Engineer: The target is a plastocyanin-like domain-containing protein from Sistotremastrum, possibly just one domain of it: MPSLTTAYEVLLEVTNDTSDPITVEILREGIVWNSGPVILLRPHEGLTLILEAGSTYKYTFKNTNARVANVKVRSWRDLNLGVMDVFPSTMPSRMPGIGAVTVQPVEGVTINYIHRDVRSCPPS

The starting design is a 74-residue minibinder: GPRITARPADGGVYFARRPNLSAATLREIARRARELPAELRRDLPYTELIFDVDGRRYDVIVEGDSVAIFASPQ

This is the structural model for those sequences.
């Protein structure tokens, strides 16, 4: 009985189709506490991710309004993801609860928004 | 085909531009990035590389079997 893992690649094109810069953090493993590479995407900039089809990948997107989106990707076909899909212009500036909102803007992409109190810094 | 070479990157914060490359070239970069010798990898969960494709610089980050490719602003 063959137990075959068919390994082929899919392309995930990420494009900042908004007018605001965002950052992408690329860490697949969740056991590392140090920060990984931080990639700044200014408007109209982008990157291409070459992924194994059917595998799960996680990325963290952050915008200028301190919004954090955990983007989970699992796909068997090429994808295009715009920053507008991650941070739509109609999105409320404050989300209820931690991890309360999960959306699937395109097939193969699931987004969990992390809500945190911004700016609880002491006076300096 | 395009002339493709690679070297380890210096690290730091990346400023990405969309890589204006064909899908075939992007897949070839990813294949080469995954196959680079172990001495180019650090004791980190990711490897940072610079690829030259026909005289243009592309930054490449390998994490597991995921390869991120973006053009440098140079």
């Amino acid at each position: 009985m063959p137990s075959l893992t068919t390994a082929y690649e899919v392309l995930l094109e990420v494009t900042n189709d908004t007018s605001d810069p965002i950052t992408v953090e690329i860490l697949r493993e969740g056991i590392v506490w140090n920060s990984g590479p931080v990639i700044l995407l200014r408007p109209h900039e982008g990157l291409t991710l070459i992924l194994e089809a059917g595998s799960t990948y996680k990325y963290t997107f952050k915008n200028t309004n301190a919004r954090v989106a955990n983007v989970k990707v699992r796909s068997w076909r090429d994808l295009n993801l715009g920053v507008m899909d991650v941070f739509p212009s109609t999105m409320p500036s404050r989300m209820p609860g931690i991890g309360a909102v999960t959306v699937q803007p395109v097939e193969g992409v699931t987004i969990n928004y992390i809500h945190r109190d911004v700016r609880s810094c002491p006076p300096s | 085909g395009p002339r493709i070479t690679a070297r380890p990157a210096d690290g730091g914060v990346y400023f990405a531009r969309r890589p204006n490359l064909s899908a075939a070239t992007l897949r070839e970069i990813a294949r080469r990035a995954r196959e680079l010798p172990a001495e180019l990898r650090r004791d980190l969960p990711y490897t940072e590389l610079i690829f030259d494709v026909d005289g243009r610089r592309y930054d490449v980050i390998v994490e597991g079997d995921s390869v991120a490719i973006f053009a440098s602003p140079q």

Where do they meet?

Analyst: Mostly along target strands. The binder's strand 2 makes backbone hydrogen bonds to target V38 and L40, and its strand 5 to target T48 and I50. Its first helix lies against target E9, L11 and I50. All structures and outcomes here are computed, with no measurements behind them.

Engineer: Take A16->V first. Stronger binding or weaker?

Analyst: Weaker, by prediction. Binder A16, in strand 2, hydrogen-bonds through its backbone to target L40. With valine, no dependable pose emerges. A branched side chain may crowd the paired strands.

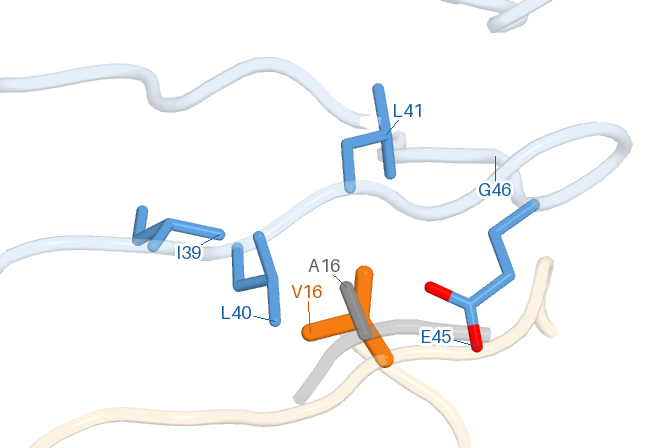
A16->V near target I39, L40 and L41, with the old side chain gray, the new one orange and target residues blue. In every panel, a dashed line is a polar contact in that particular model; some don't hold up in repeat predictions, and the text doesn't count them.

Engineer: Suppose the only difference from the template, our best design so far, is A16->L. How does affinity compare?

Analyst: Predicted affinity is much lower, and the pose is again uncertain. Both larger hydrophobic residues lose to alanine, suggesting little room beside target L40.

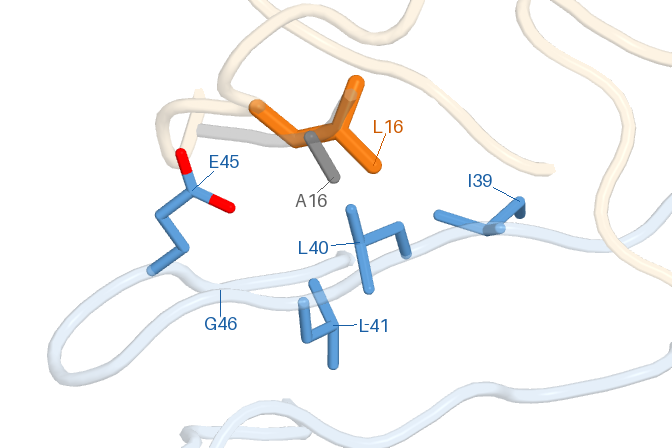
A16->L near target I39, L40 and L41.

Engineer: Is A68->K bad news for binding?

Analyst: Yes, very bad in the prediction. Binder A68, in strand 5, rests against target L49. The lysine variant has no reliable placement, perhaps because a long, charged side chain fits poorly against that hydrophobic surface.

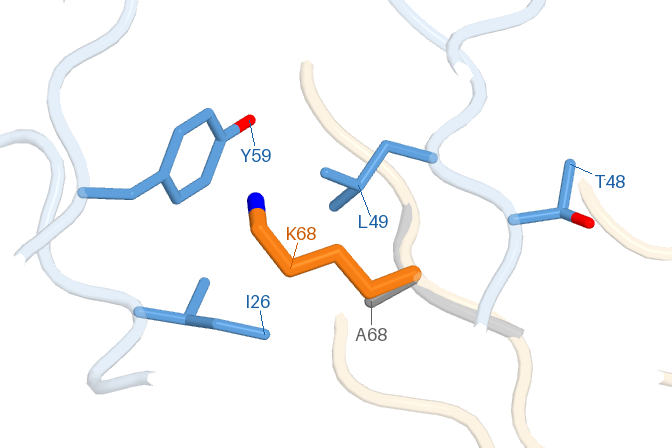
A68->K laid onto the earlier design's pose, near target I26, L49 and Y59.

Engineer: Does the V67->F variant hold on more tightly?

Analyst: Seemingly not; its modelled grip loosens. Binder V67, also in strand 5, pairs its backbone with target I50 and touches that side chain. Phenylalanine leaves the binding arrangement unresolved. Its rigid ring may be awkward to fit there.

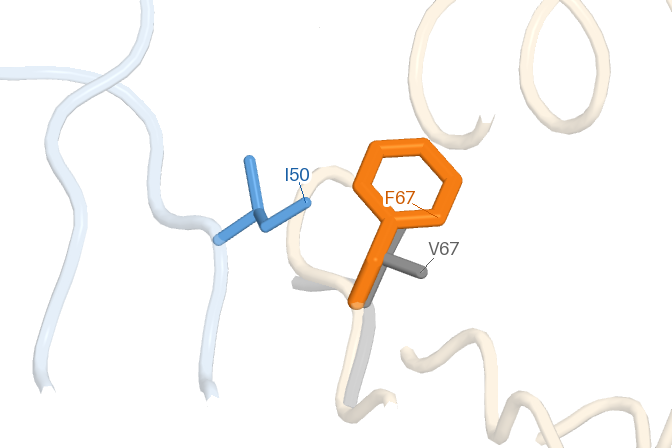
V67->F beside target I50.

Engineer: If we make P45->S, do we lose affinity?

Analyst: Yes, predicted affinity falls, with no trustworthy pose. Binder P45 sits in a loop and has no steady target contact, so the contacts don't explain this. Proline restricts the backbone and might help position its neighbour Y46 against target G36 and P37.

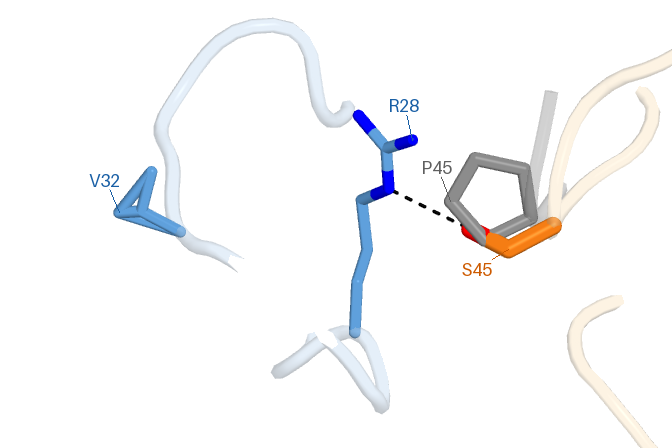
P45->S near target R28 and V32.

Engineer: Which word fits Y14->I, stronger or weaker?

Analyst: Far weaker, as computed. Binder Y14, in strand 2, makes backbone hydrogen bonds to target V38 and L40 and lies against I39. The isoleucine variant cannot be placed with confidence. It has the same backbone groups, so the broad aromatic side chain probably helps secure this pairing.

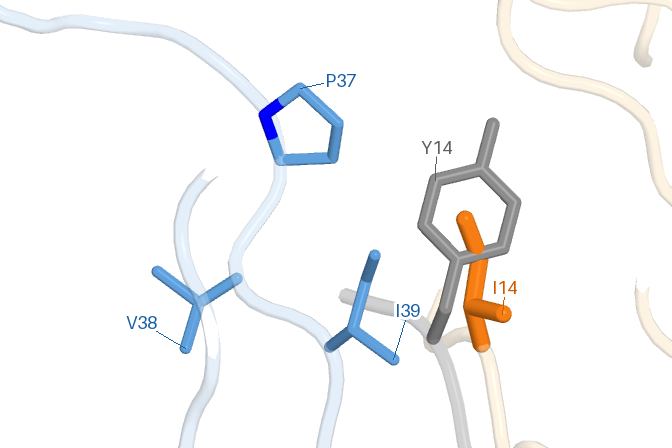
Y14->I beside target P37, V38 and I39.

Engineer: Imagine the template with only R27->T changed. Where does affinity go?

Analyst: Much lower, the prediction says. From the first helix, binder R27 hydrogen-bonds to the backbone of target E9, leans on L11 and forms a salt bridge with D78. Threonine yields no settled pose. Short and uncharged, it presumably cannot cover those three roles.

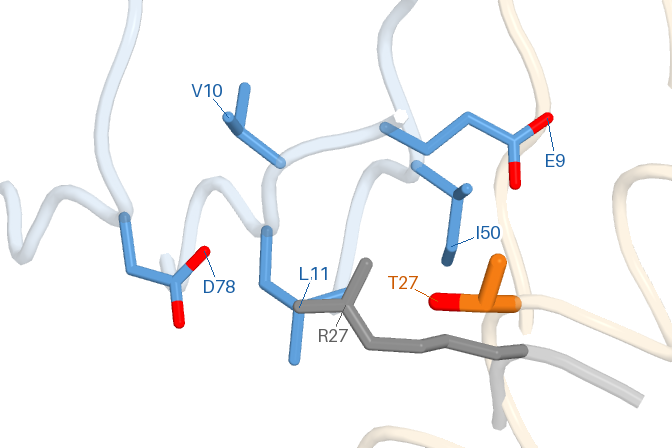
R27->T near target E9, L11 and D78.

Engineer: Does S66->R spell trouble?

Analyst: Yes, a large predicted loss. Binder S66, in strand 5, touches target Y57 and hydrogen-bonds to Y59. With arginine the complex is poorly defined, possibly because so long a side chain has no room by those rings.

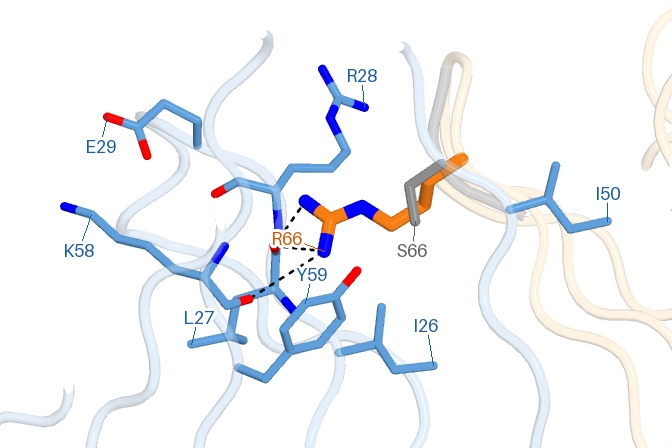
S66->R near target I26, R28 and Y59.

Engineer: Does S66->Y tighten the hold?

Analyst: Apparently not; the computed grip loosens sharply, again without a credible pose. Tyrosine keeps a hydroxyl, but on a large ring. As with arginine, bulk near target Y57 and Y59 is the likely problem.

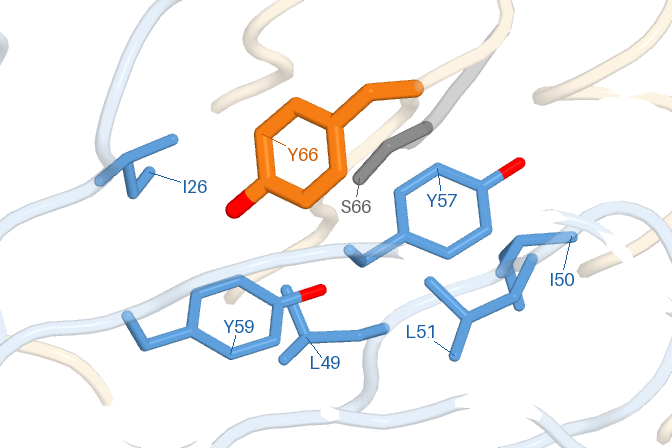
S66->Y among target L49, Y57 and Y59.

Engineer: Would I69->Q cost us affinity?

Analyst: Yes, a great deal in the model. Binder I69, in strand 5, pairs its backbone with target T48 and packs against I50. Where the glutamine variant sits is unclear. A polar amide is probably a poor substitute for that hydrophobic contact.

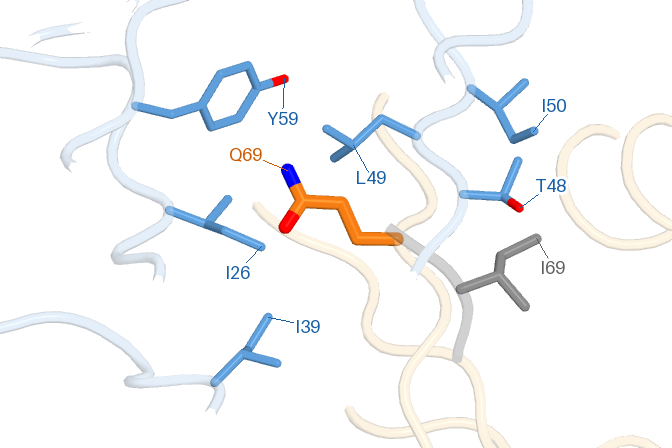
I69->Q laid onto the earlier design's pose, near target T48, L49 and I50.

Engineer: Stronger or weaker with L44->E?

Analyst: Neither; predicted binding is about equal. Neither side chain steadily touches the target from this binder loop, which may explain the tolerance. Elsewhere, binder P45 gains contact with target R28, and binder R17 no longer sits near the like-charged target R42. However, binder Y14 loses its packing on target I39 and its backbone bond to L40. The template stays unchanged.

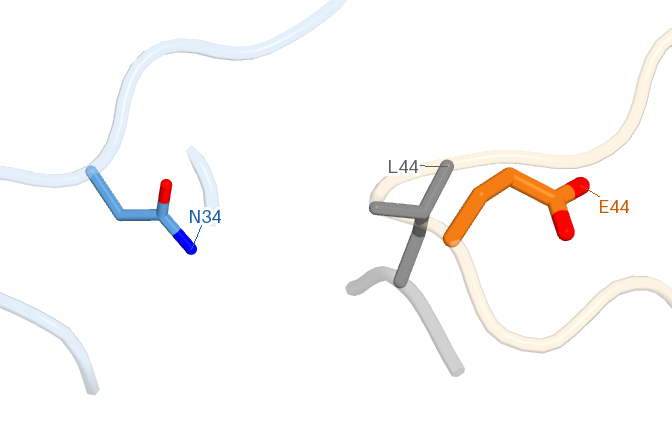
L44->E near target N34.

Engineer: Picture a version differing only by S66->A. How does its affinity compare?

Analyst: It is predicted to be higher. Alanine keeps the contact with target Y57 and gives up the hydrogen bond to Y59, while binder R27 gains a salt bridge to target E9. Given the arginine and tyrosine results, this spot seems to suit a small side chain, with the hydroxyl dispensable. A66 joins the template.

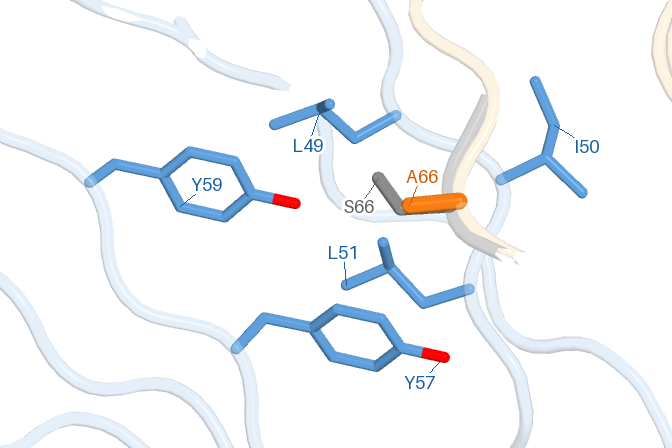
S66->A among target L49, Y57 and Y59.

Engineer: On that template, is R18->M bad news?

Analyst: No, the prediction is very good news. Binder R18, in the loop after strand 2, touches target G46 and bonds to its backbone. Methionine keeps both interactions and adds packing against target E13 and L47. A flexible, uncharged side chain may settle more readily on this surface, even with acidic residues nearby. M18 is carried forward alongside A66.

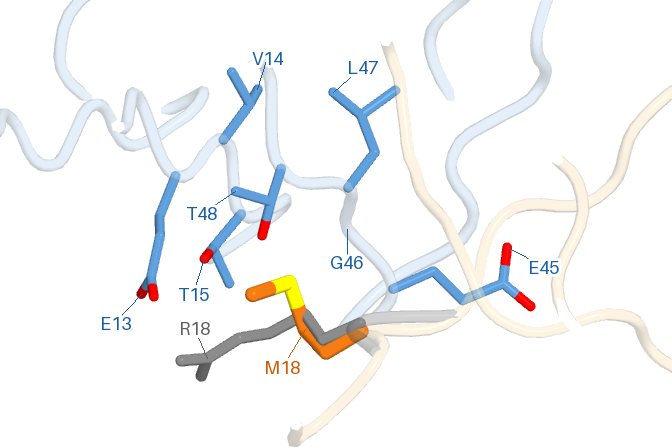
R18->M near target E13, G46 and L47.

Engineer: Does the I69->G variant cling more tightly?

Analyst: Seemingly not; its predicted hold is far looser and its position uncertain. Glycine removes the side chain that meets target I50 and makes the strand pairing with T48 more flexible. Together with glutamine, this points to a need for hydrophobic bulk.

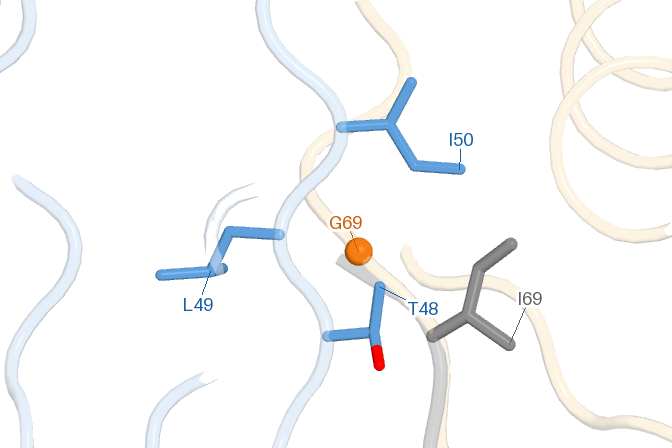
I69->G beside target T48, L49 and I50.

Engineer: Do we give up affinity with L26->I?

Analyst: Yes, computed affinity drops steeply. Binder L26, in the first helix, only grazes target L11, T48 and I50. Isoleucine packs against T48 and I50, and binder V67 regains contact with target I50, so the contacts don't account for the loss. Isoleucine's branching near the backbone may suit the helix less well.

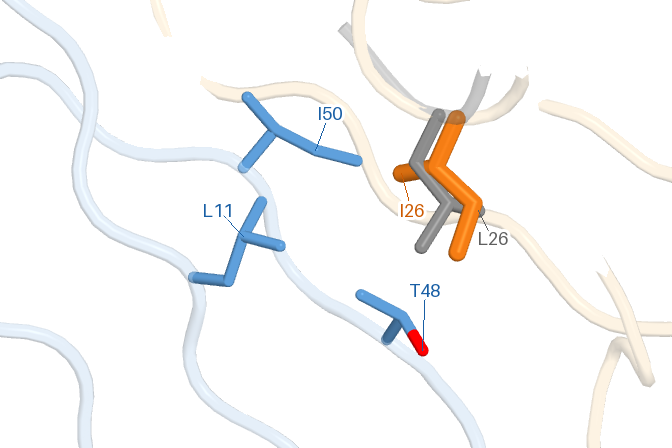
L26->I near target L11, T48 and I50.

Engineer: And V67->M, stronger or weaker?

Analyst: Stronger, by prediction. In this template, binder V67 has only its backbone pairing with target I50. Methionine keeps that and adds side-chain packing, perhaps bending to fit where phenylalanine's ring cannot.

Elsewhere, binder G12 gains a backbone bond to target V38, and binder R17 a salt bridge to target E45. Binder M18 picks up target T15 but loses E13 and its backbone bond to G46, while binder R27 loses the salt bridge to target E9. The gain may therefore not be purely local. M67 enters the template.

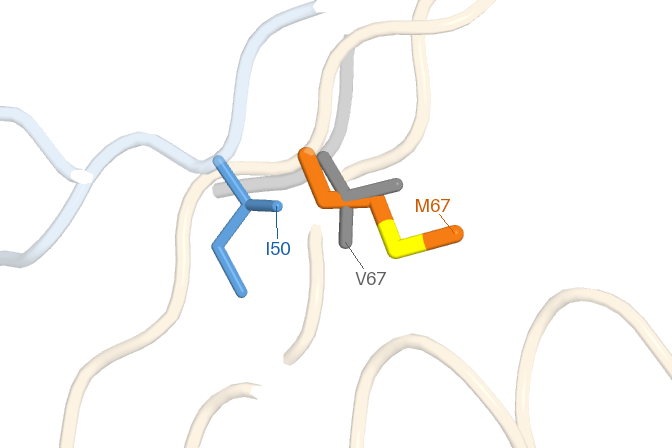
V67->M beside target I50.

Engineer: Which design comes out best overall?

Analyst: The one combining S66->A, R18->M and V67->M. It is predicted to bind far better than the start, with a confidently modelled interface: GPRITARPADGGVYFARMPNLSAATLREIARRARELPAELRRDLPYTELIFDVDGRRYDVIVEGDAMAIFASPQ

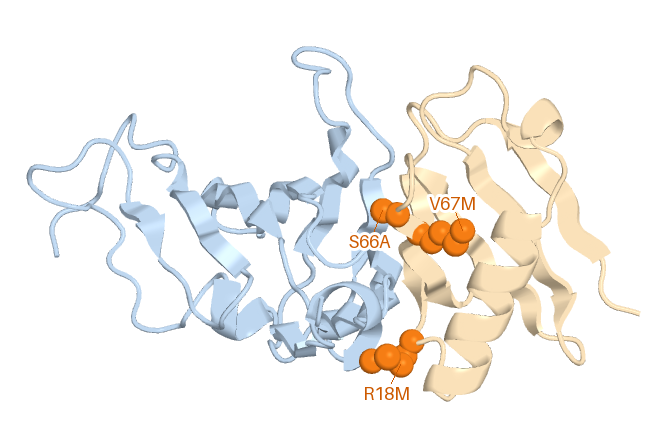
The final complex, with the target pale blue, the binder pale orange and side chains that differ from the start as orange spheres.

Engineer: So what does this target want from a binder?

Analyst: The predictions favor two stretches of backbone pairing: binder G12, Y14 and A16 with target V38 and L40, and binder M67 and I69 with target I50 and T48. Along them, they favor an aromatic residue at binder position 14, alanine at 16, 66 and 68, and hydrophobic side chains at 67 and 69 against target I50. Methionine does best of those tried at 67, and also at 18, by target G46. In the helix, binder R27 supplies the reach and charge for target D78.

They argue against enlarging binder positions 16 or 66, putting lysine at 68 or phenylalanine at 67, and making 69 polar or removing its side chain. They also favor keeping binder L26 and P45, whose modest contacts understate the predicted cost of the replacements tried.